# Mutating a nanobody against a Sedimenticola DUF971 protein

The starting design was a nanobody (VHH) that sat across several strands of a DUF971 domain-containing protein from Sedimenticola, touching it with all three CDR loops. Every structure and binding change described here was predicted by computation, and none was measured.

Target sequence: MEKNPKPTDIILHQQAHTLELVFDNGKRFNLSWEYLRTFSPSKEVRARFGKERILVLDKQDVVLEQMKPIGNYALKLYFSDGHNSGLYDWRFLYELGVNQEQYWQDHLDRVAKLPAR

Starting nanobody: QVQLVESGGGSVQAGGSLRLSCAASGTTDSIIIVGWFRQAPGKEREGVAALIDALGRSYYADSVKGRFTVSLDNAKNTVYLQMNSLKPEDTALYYCAAANFAIKDKLAPSGFSYWGQGTQVTVSA

Computed backbone of the complex, before any changes:
């Protein structure tokens, strides 16, 4: 994985519901608001003490309402469901971009294993 | 809510320099992009310069590249436009602008949510 990826562009796509990031190695990622929310790096979602990350459900309609730059290294993202505790540094955003297909498939596989409700 | 107040406009002879200032107040922590726009009488508002400070990236209209520099003083929440080698064609009302999100065209007025009142720059031959 790129050690110190630096973004060269940030583009909000309101109609597509994505955040586009371009990095200094030329890689370009479109990260849906749902995906960003689902894989939030906040304590409420991350794996702790050997546990799997918390499975975040039903975020297909979430809206990215606000971003706050944190220094020159991260964004704090504010979502319409009230979630705002995730700090998305550039390395993590790059990781989400590179692994988007695999991470989303893993999410869907975990959702498919849940009991019917 | 963000409030923007421009200052530093005035009259100058061609070849001269001016520095515009834009004081930002309110919820400034959420600003992703700042910019400068200008409007001459009878013309559409056009983007001059923009800055995404978190990325260290500046954007300029072709007509001002190499002559104008946008910068930000985070301690004072103040955006600057240094204008060098001014031409009569630079005569316009200059606006400071900001937004909580950036769109693809960094110099499009539609990408900006907060606007100042404008400061007049007049460049005489």
């Amino acid at each position: 994985m790129e050690k110190n990826p630096k973004p060269t562009d940030i583009i909000l796509h309101q109609q597509a519901h994505t955040l586009e990031l371009v990095f200094d190695n030329g890689k370009r990622f479109n990260l849906s608001w749902e995906y960003l929310r689902t894989f939030s790096p906040s304590k409420e979602v991350r794996a702790r003490f050997g546990k799997e990350r918390i499975l975040v459900l039903d975020k297909q309609d979430v809206v990215l309402e606000q971003m706050k730059p944190i220094g020159n290294y991260a964004l704090k993202l504010y979502f319409s469901d009230g979630h705002n505790s995730g700090l998305y540094d550039w390395r993590f955003l790059y990781e989400l971009g590179v692994n988007q297909e695999q991470y989303w498939q893993d999410h869907l596989d975990r959702v498919a294993k849940l009991p019917a409700r | 809510q963000v409030q923007l107040v421009e200052s530093g406009g005035g009259s100058v002879q061609a070849g001269g320099s001016l520095r515009l200032s834009c004081a930002a107040s309110g919820t400034t922590d959420s600003i992703i992009i700042v910019g400068w726009f200008r409007q001459a009488p009878g013309k559409e508002r056009e983007g001059v310069a923009a800055l995404i400070d978190a990325l260290g990236r500046s954007y300029y209209a072709d007509s001002v590249k190499g002559r104008f520099t946008v910068s930000l003083d985070n301690a004072k929440n103040t955006v600057y436009l240094q204008m060098n080698s001014l031409k009569p064609e630079d005569t316009a009302l200059y606006y400071c602008a900001a937004a909580n999100f950036a769109i693809k065209d960094k110099l499009a007025p539609s990408g900006f949510s907060y606007w100042g009142q404008g400061t007049q720059v007049t460049v005489s031959a």

Residues are numbered sequentially along each chain, with no antibody numbering scheme. In CDR1, Asp29 lay against target Lys68, Ser30 hydrogen-bonded to target Gln66, and Ile32 touched target Met67 and Pro69. In CDR2, Ala54 also met that proline, Leu55 nestled among target Pro7, Asp9, Ile10 and Trp90, and Arg57 leaned on target Thr8.

In CDR3, Phe101 covered target Leu12 and the stretch from Leu64 to Met67, while Ala102 made a backbone-to-backbone hydrogen bond with the same Leu12. Lys104 rested on target Ile11, and Lys106 formed a salt bridge with target Asp9 and a hydrogen bond to the backbone of target Ile10.

Each candidate was made from the baseline, the best design at that point, and compared with it.

## Asp29Val

Replacing Asp29 in CDR1 with valine weakened predicted binding. Valine still touched target Lys68, but it offered no negative charge to complement the lysine, which probably accounted for the loss.

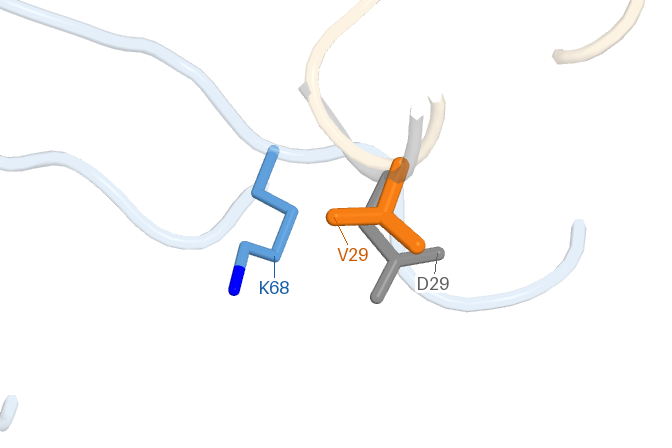
Asp29Val beside target Lys68, with the old side chain in gray, the new one in orange and the target in blue. Here and below, any dashes link polar atoms that lie close in one sampled model; some don't hold up in repeat predictions, and the text doesn't count them.

## Asp29Gly + Leu55Asp

Together, Asp29Gly and Leu55Asp were computed to be highly unfavorable, and the nanobody could not be placed reliably on the target. Glycine removed the side chain that had met target Lys68, while aspartate put a negative charge where leucine had faced a largely nonpolar patch and target Asp9. Either mutation could have been responsible.

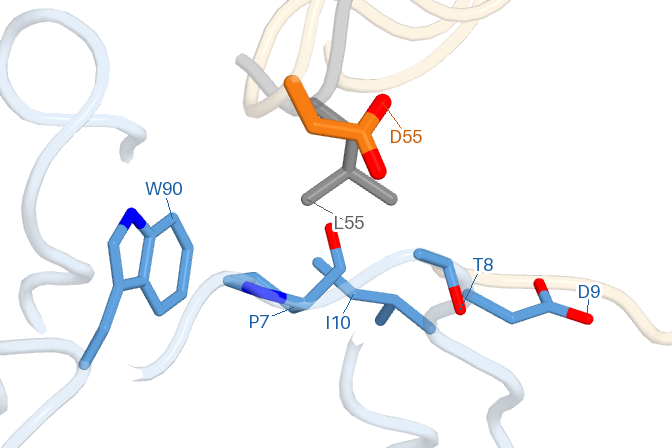
Leu55Asp, laid onto the baseline pose, with target Pro7, Asp9, Ile10 and Trp90.

## Ala102Val

Predicted binding was weaker with Ala102Val in CDR3. The backbone hydrogen bond to target Leu12 survived, but nanobody Ile32 lost contact with target Met67 and Pro69, and nanobody Phe101 also left that methionine. A side chain branching so near the backbone may have nudged the neighboring residues out of place.

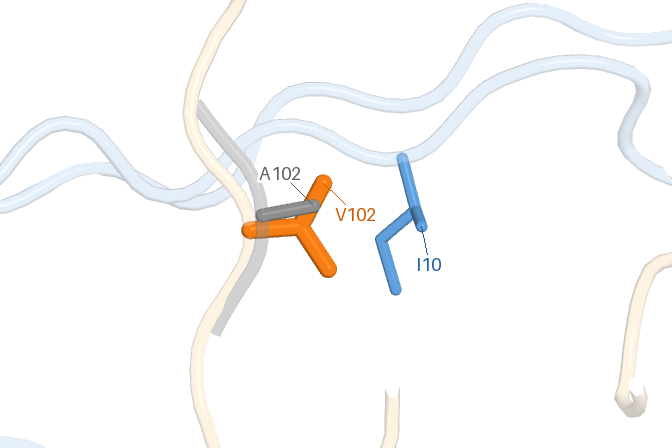
Ala102Val next to target Ile10.

## Ala102Met + Ile103Trp

The candidate carrying Ala102Met and Ile103Trp had far weaker predicted binding and no dependable bound arrangement. Ala102 had been held close to the target's backbone, and Ile103 had only grazed target Ile11 and Leu12. Enlarging both may have crowded CDR3 against that strand.

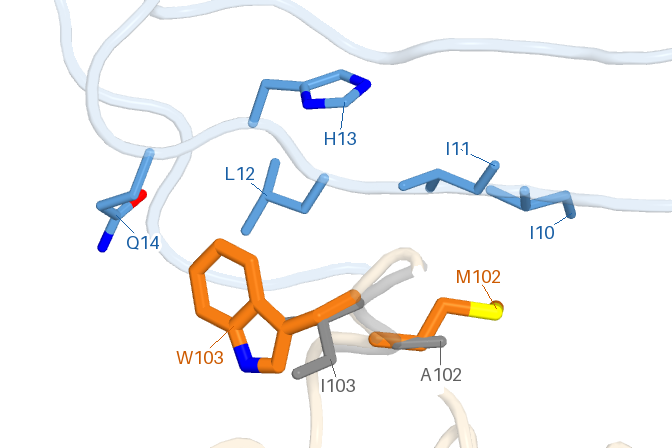
Ala102Met + Ile103Trp along target residues Ile10 to Gln14.

## Lys104Arg

Lys104Arg in CDR3 strengthened predicted binding and became the baseline. Like lysine, arginine lay on target Ile11 and near the like charge of target Arg28, but it added a salt bridge to target Glu20. Its longer reach and broad guanidinium group probably made that pairing possible.

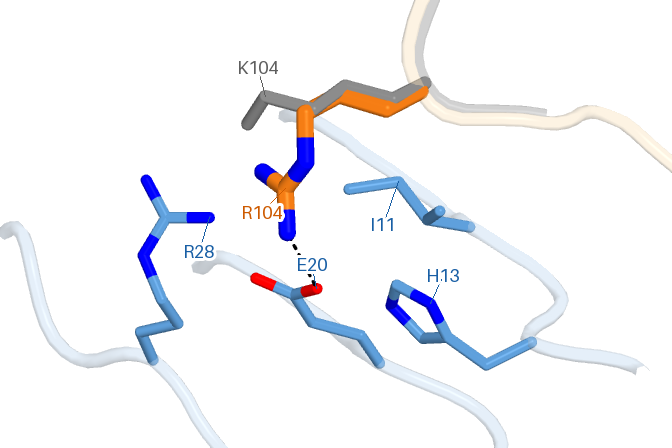
Lys104Arg among target Ile11, His13, Glu20 and Arg28.

## Arg104Phe

At the same position, Arg104Phe was computed to be unfavorable. Phenylalanine kept the contact with target Ile11 but gave up the bridge to target Glu20, and nanobody Lys106 lost its hydrogen bond to target Ile10. Removing a positive charge near target Arg28 apparently did not compensate.

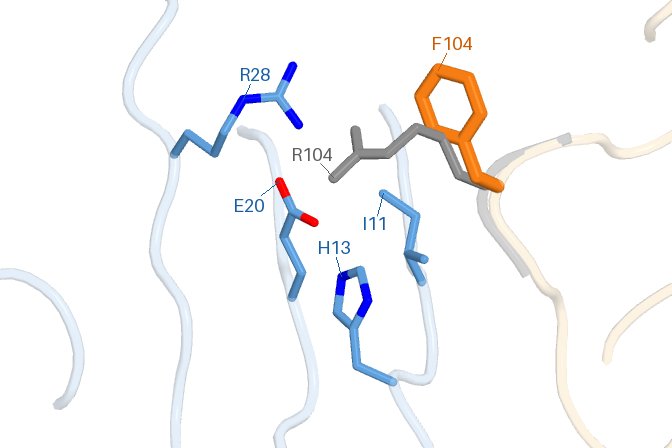
Arg104Phe with target Ile11, His13, Glu20 and Arg28.

## Ile103Thr

Ile103Thr in CDR3 left predicted binding about the same and was not carried forward. Isoleucine had brushed target Ile11 and Leu12, and threonine brushed only the first, suggesting that this side chain contributed little. Nanobody Lys106 again lost its hydrogen bond to target Ile10, here without evident cost.

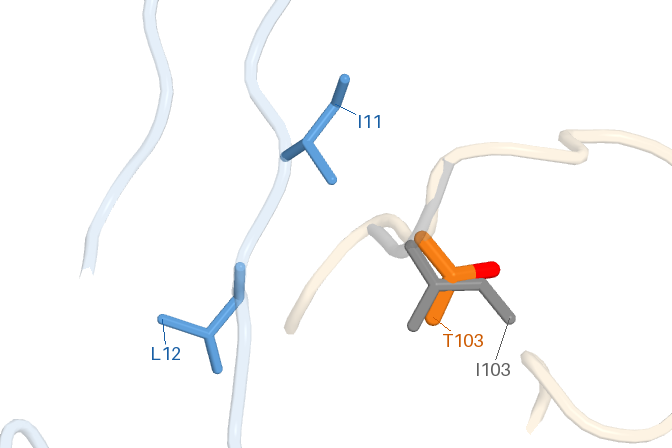
Ile103Thr beside target Ile11 and Leu12.

## Ala102Pro + Phe112Tyr

With Ala102Pro and Phe112Tyr in CDR3, predicted binding was stronger, and both joined Arg104 in the baseline. Proline retained the backbone hydrogen bond to target Leu12 and added contact with target Ile10. Elsewhere, nanobody Ile52 and Ala54 stopped packing against target Ile10 and Pro69, respectively.

Proline can accept a hydrogen bond through its carbonyl, and its ring may have stiffened the loop in a suitable shape. Neither residue at position 112 touched the target consistently, but the mutations were never separated, so neither could be given the credit.

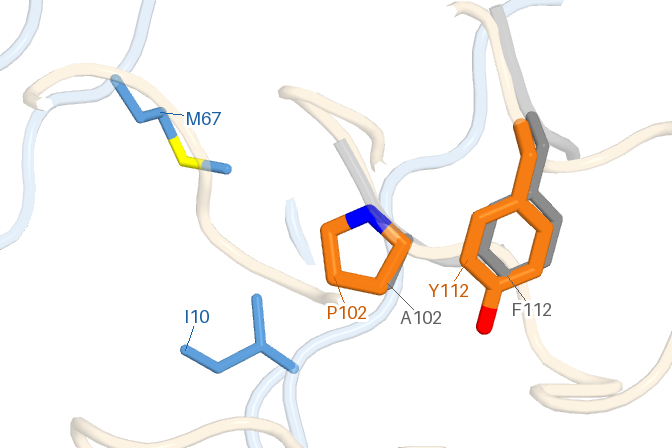
The Ala102Pro + Phe112Tyr candidate with target Ile10 and Met67.

## Leu55Tyr

Changing Leu55 in CDR2 to tyrosine made predicted binding much weaker. Leucine had fitted against target Trp90 and the run from Pro7 to Ile10, whereas this candidate had no convincing placement. The long, hydroxyl-tipped ring was plausibly too large for that site.

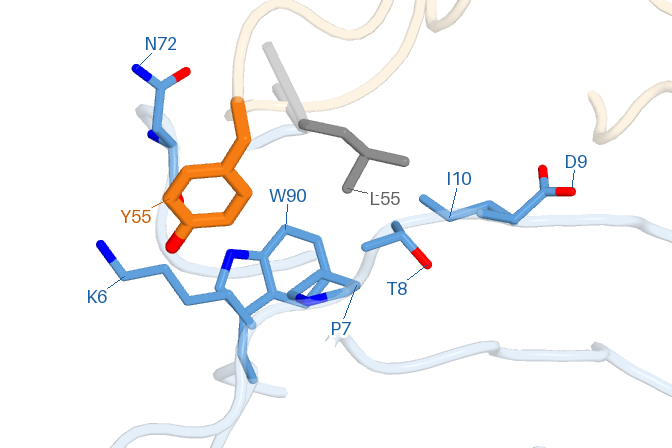
Leu55Tyr, superimposed on the baseline pose, with target Lys6 to Ile10, Asn72 and Trp90.

## Arg104His

Arg104His gave weaker predicted binding. Histidine, shorter and mostly neutral, scarcely reached target Ile11 and made no salt bridge to target Glu20. Nanobody Phe101 also lost contact with target Leu64. Taken with lysine and phenylalanine, this suggested that position 104 benefited from both reach and positive charge.

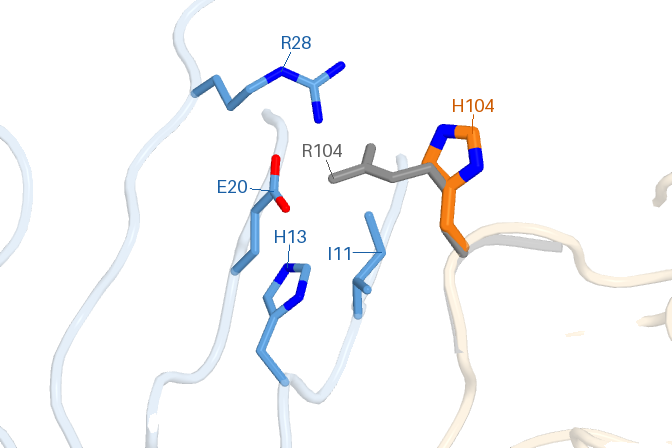
Arg104His near target Ile11, His13, Glu20 and Arg28.

## Ser30Thr + Lys106Ser

The pairing of Ser30Thr in CDR1 with Lys106Ser in CDR3 was computed to be very unfavorable. Threonine lost serine's hydrogen bond to target Gln66 and its contact with target Lys68, only skimming the strand. Ser106 kept neither the salt bridge to target Asp9 nor the hydrogen bond to target Ile10.

Nanobody Tyr59 gained a hydrogen bond to target Asp9, while nanobody Arg57 came away from target Thr8. Losing polar anchors on two loops probably explained the drop, though each mutation's share was unknown.

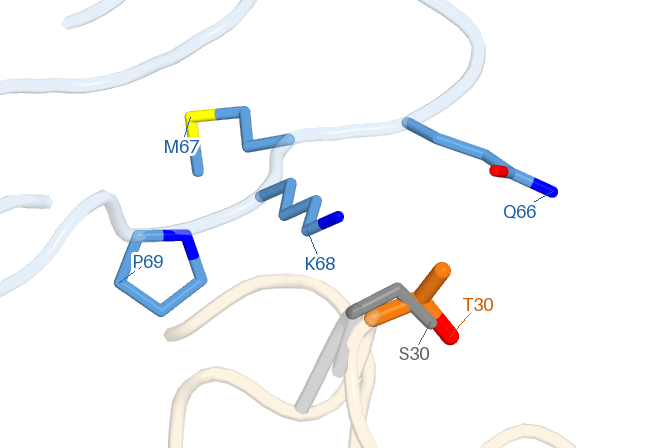
Ser30Thr beside target Gln66, Met67, Lys68 and Pro69.

## Asp29Trp + Ile32Trp

Introducing Asp29Trp and Ile32Trp into CDR1 weakened predicted binding. Trp29 stayed against target Lys68 but lacked the salt bridge that aspartate made in this baseline. Trp32 kept target Pro69 and exchanged target Met67 for Ile10 and Leu75.

Nanobody Pro102 gained contact with target Ile11, Leu12 and Met67, but nanobody Ser30, Phe101 and Lys106 each lost part of their hold. The added nonpolar contact seemingly did not repay the interactions given up.

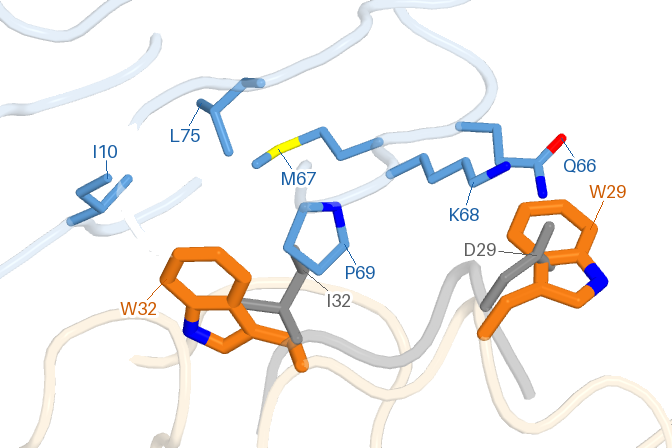
Asp29Trp + Ile32Trp with target Ile10, Gln66 to Pro69, and Leu75.

## Leu55Phe

Leu55Phe was computed to be unfavorable. Phenylalanine touched the same target residues as leucine, Pro7 to Ile10 and Trp90, so the contacts did not explain the result. A flat, rigid ring may simply have matched the surface less well.

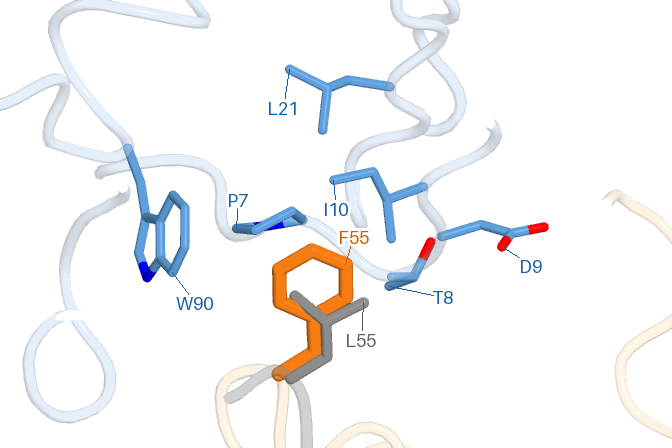
Leu55Phe among target Pro7 to Ile10, Leu21 and Trp90.

## Pro102Arg

Predicted binding became far weaker with Pro102Arg, and no trustworthy complex emerged. Proline had sat against target Ile10 while bonding to the backbone of target Leu12. A long, charged side chain probably had little room where the two backbones met.

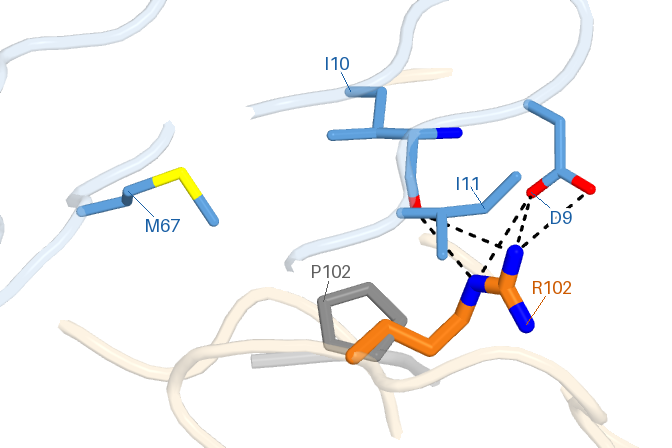
Pro102Arg with target Asp9, Ile10, Ile11 and Met67.

## Ile31Val + Pro102His

Combining Ile31Val in CDR1 with Pro102His in CDR3 was computed to be strongly unfavorable and left the nanobody's placement uncertain. Ile31 had made only glancing contact with target Pro69. Histidine at the close-fitting position 102 was the likelier cause, given the arginine result, but neither mutation was tried alone.

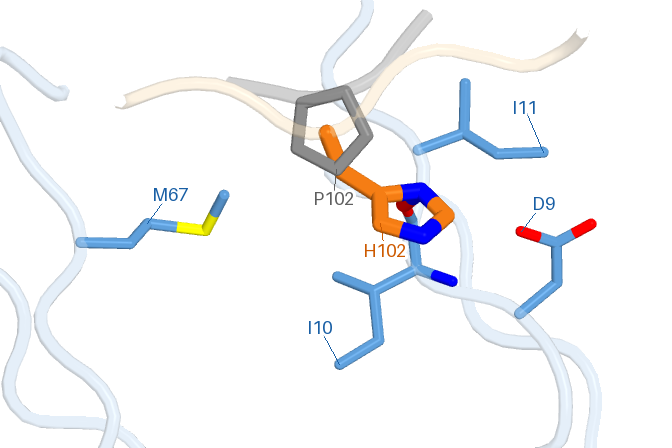
Pro102His near target Asp9, Ile10, Ile11 and Met67.

## Arg57Asn

The Arg57Asn candidate, altered in CDR2, had weaker predicted binding. Arginine had lain against target Thr8, whereas asparagine hydrogen-bonded to that residue's backbone. Nanobody Ser30 also stopped packing against target Gln66. The new bond was apparently worth less than the lost contacts.

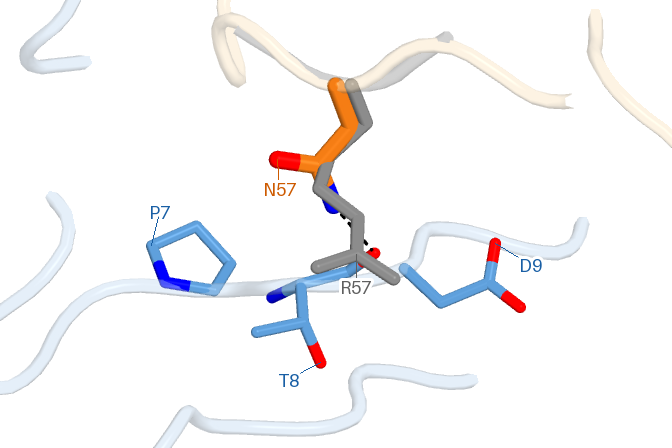
Arg57Asn beside target Pro7, Thr8 and Asp9.

## Leu55Lys

Leu55Lys weakened predicted binding greatly, leaving no reliable bound structure. Although target Asp9 was nearby, leucine had also covered target Pro7, Ile10 and Trp90. Shielding a charged group from water against those nonpolar residues was probably too costly.

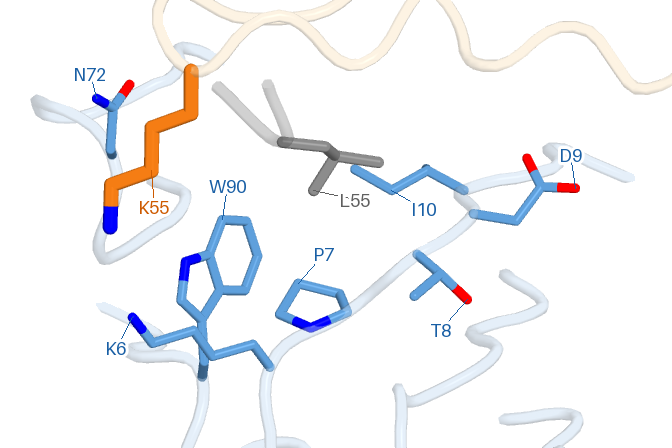
Leu55Lys, overlaid on the baseline pose, with target Lys6 to Ile10, Asn72 and Trp90.

## Ala54Met

Ala54Met in CDR2 was computed to be favorable and was kept. Alanine had hardly reached target Pro69, Gly71, Asn72 and Trp90, while methionine settled against target Pro69, Asn72, Leu75 and Trp90. Its flexible, nonpolar chain likely filled space that alanine had left empty. Nanobody Leu55 gave up its own contact with target Trp90, and nanobody Asn100 gained one with target Gln66.

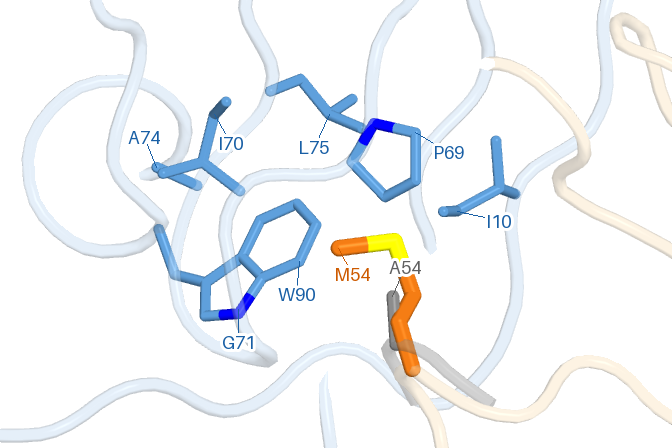
Ala54Met among target Ile10, Pro69, Gly71, Leu75 and Trp90.

## Ala54Met + Ala102Pro + Lys104Arg + Phe112Tyr

The best design carried these four mutations. Its predicted binding was far stronger than that of the starting nanobody, and its interface was modelled with confidence.

Final nanobody: QVQLVESGGGSVQAGGSLRLSCAASGTTDSIIIVGWFRQAPGKEREGVAALIDMLGRSYYADSVKGRFTVSLDNAKNTVYLQMNSLKPEDTALYYCAAANFPIRDKLAPSGYSYWGQGTQVTVSA

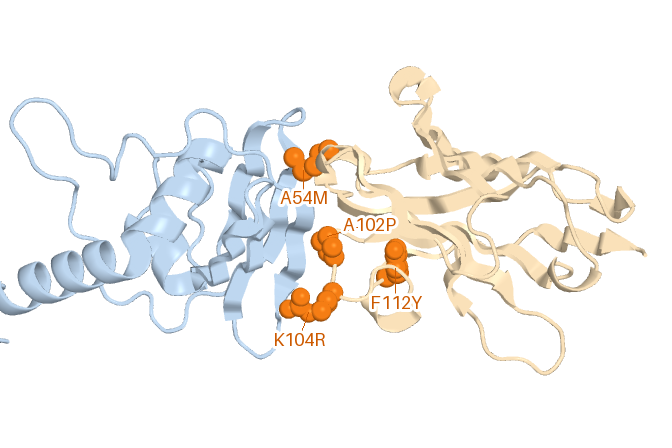
The whole final complex, with the target in pale blue, the nanobody in pale orange and the side chains that differ from the start as orange spheres.

## What the target wanted from a binder

In CDR2, the predictions favored nonpolar, nonaromatic side chains: methionine at 54 to reach target Pro69, Leu75 and Trp90, and leucine at 55 against target Pro7 and Ile10. In CDR3, they favored a compact residue at 102, where the backbone bonded to target Leu12; proline did best, though it arrived together with Tyr112. Nanobody Phe101 covered a broad patch next to it but was never varied.

The favored designs also matched the target's charges, with nanobody Arg104 facing target Glu20, nanobody Asp29 facing target Lys68, and nanobody Lys106 facing target Asp9. The support for Lys106 came from a double mutation that also replaced Ser30. Arginine was preferred to asparagine at 57, while position 103 tolerated threonine.

The predictions argued against charged or aromatic residues at 55, bulky or beta-branched ones at 102, and trading salt bridges for nonpolar bulk. A larger side chain helped predicted binding where it appeared to fill an open space or reach a complementary charge.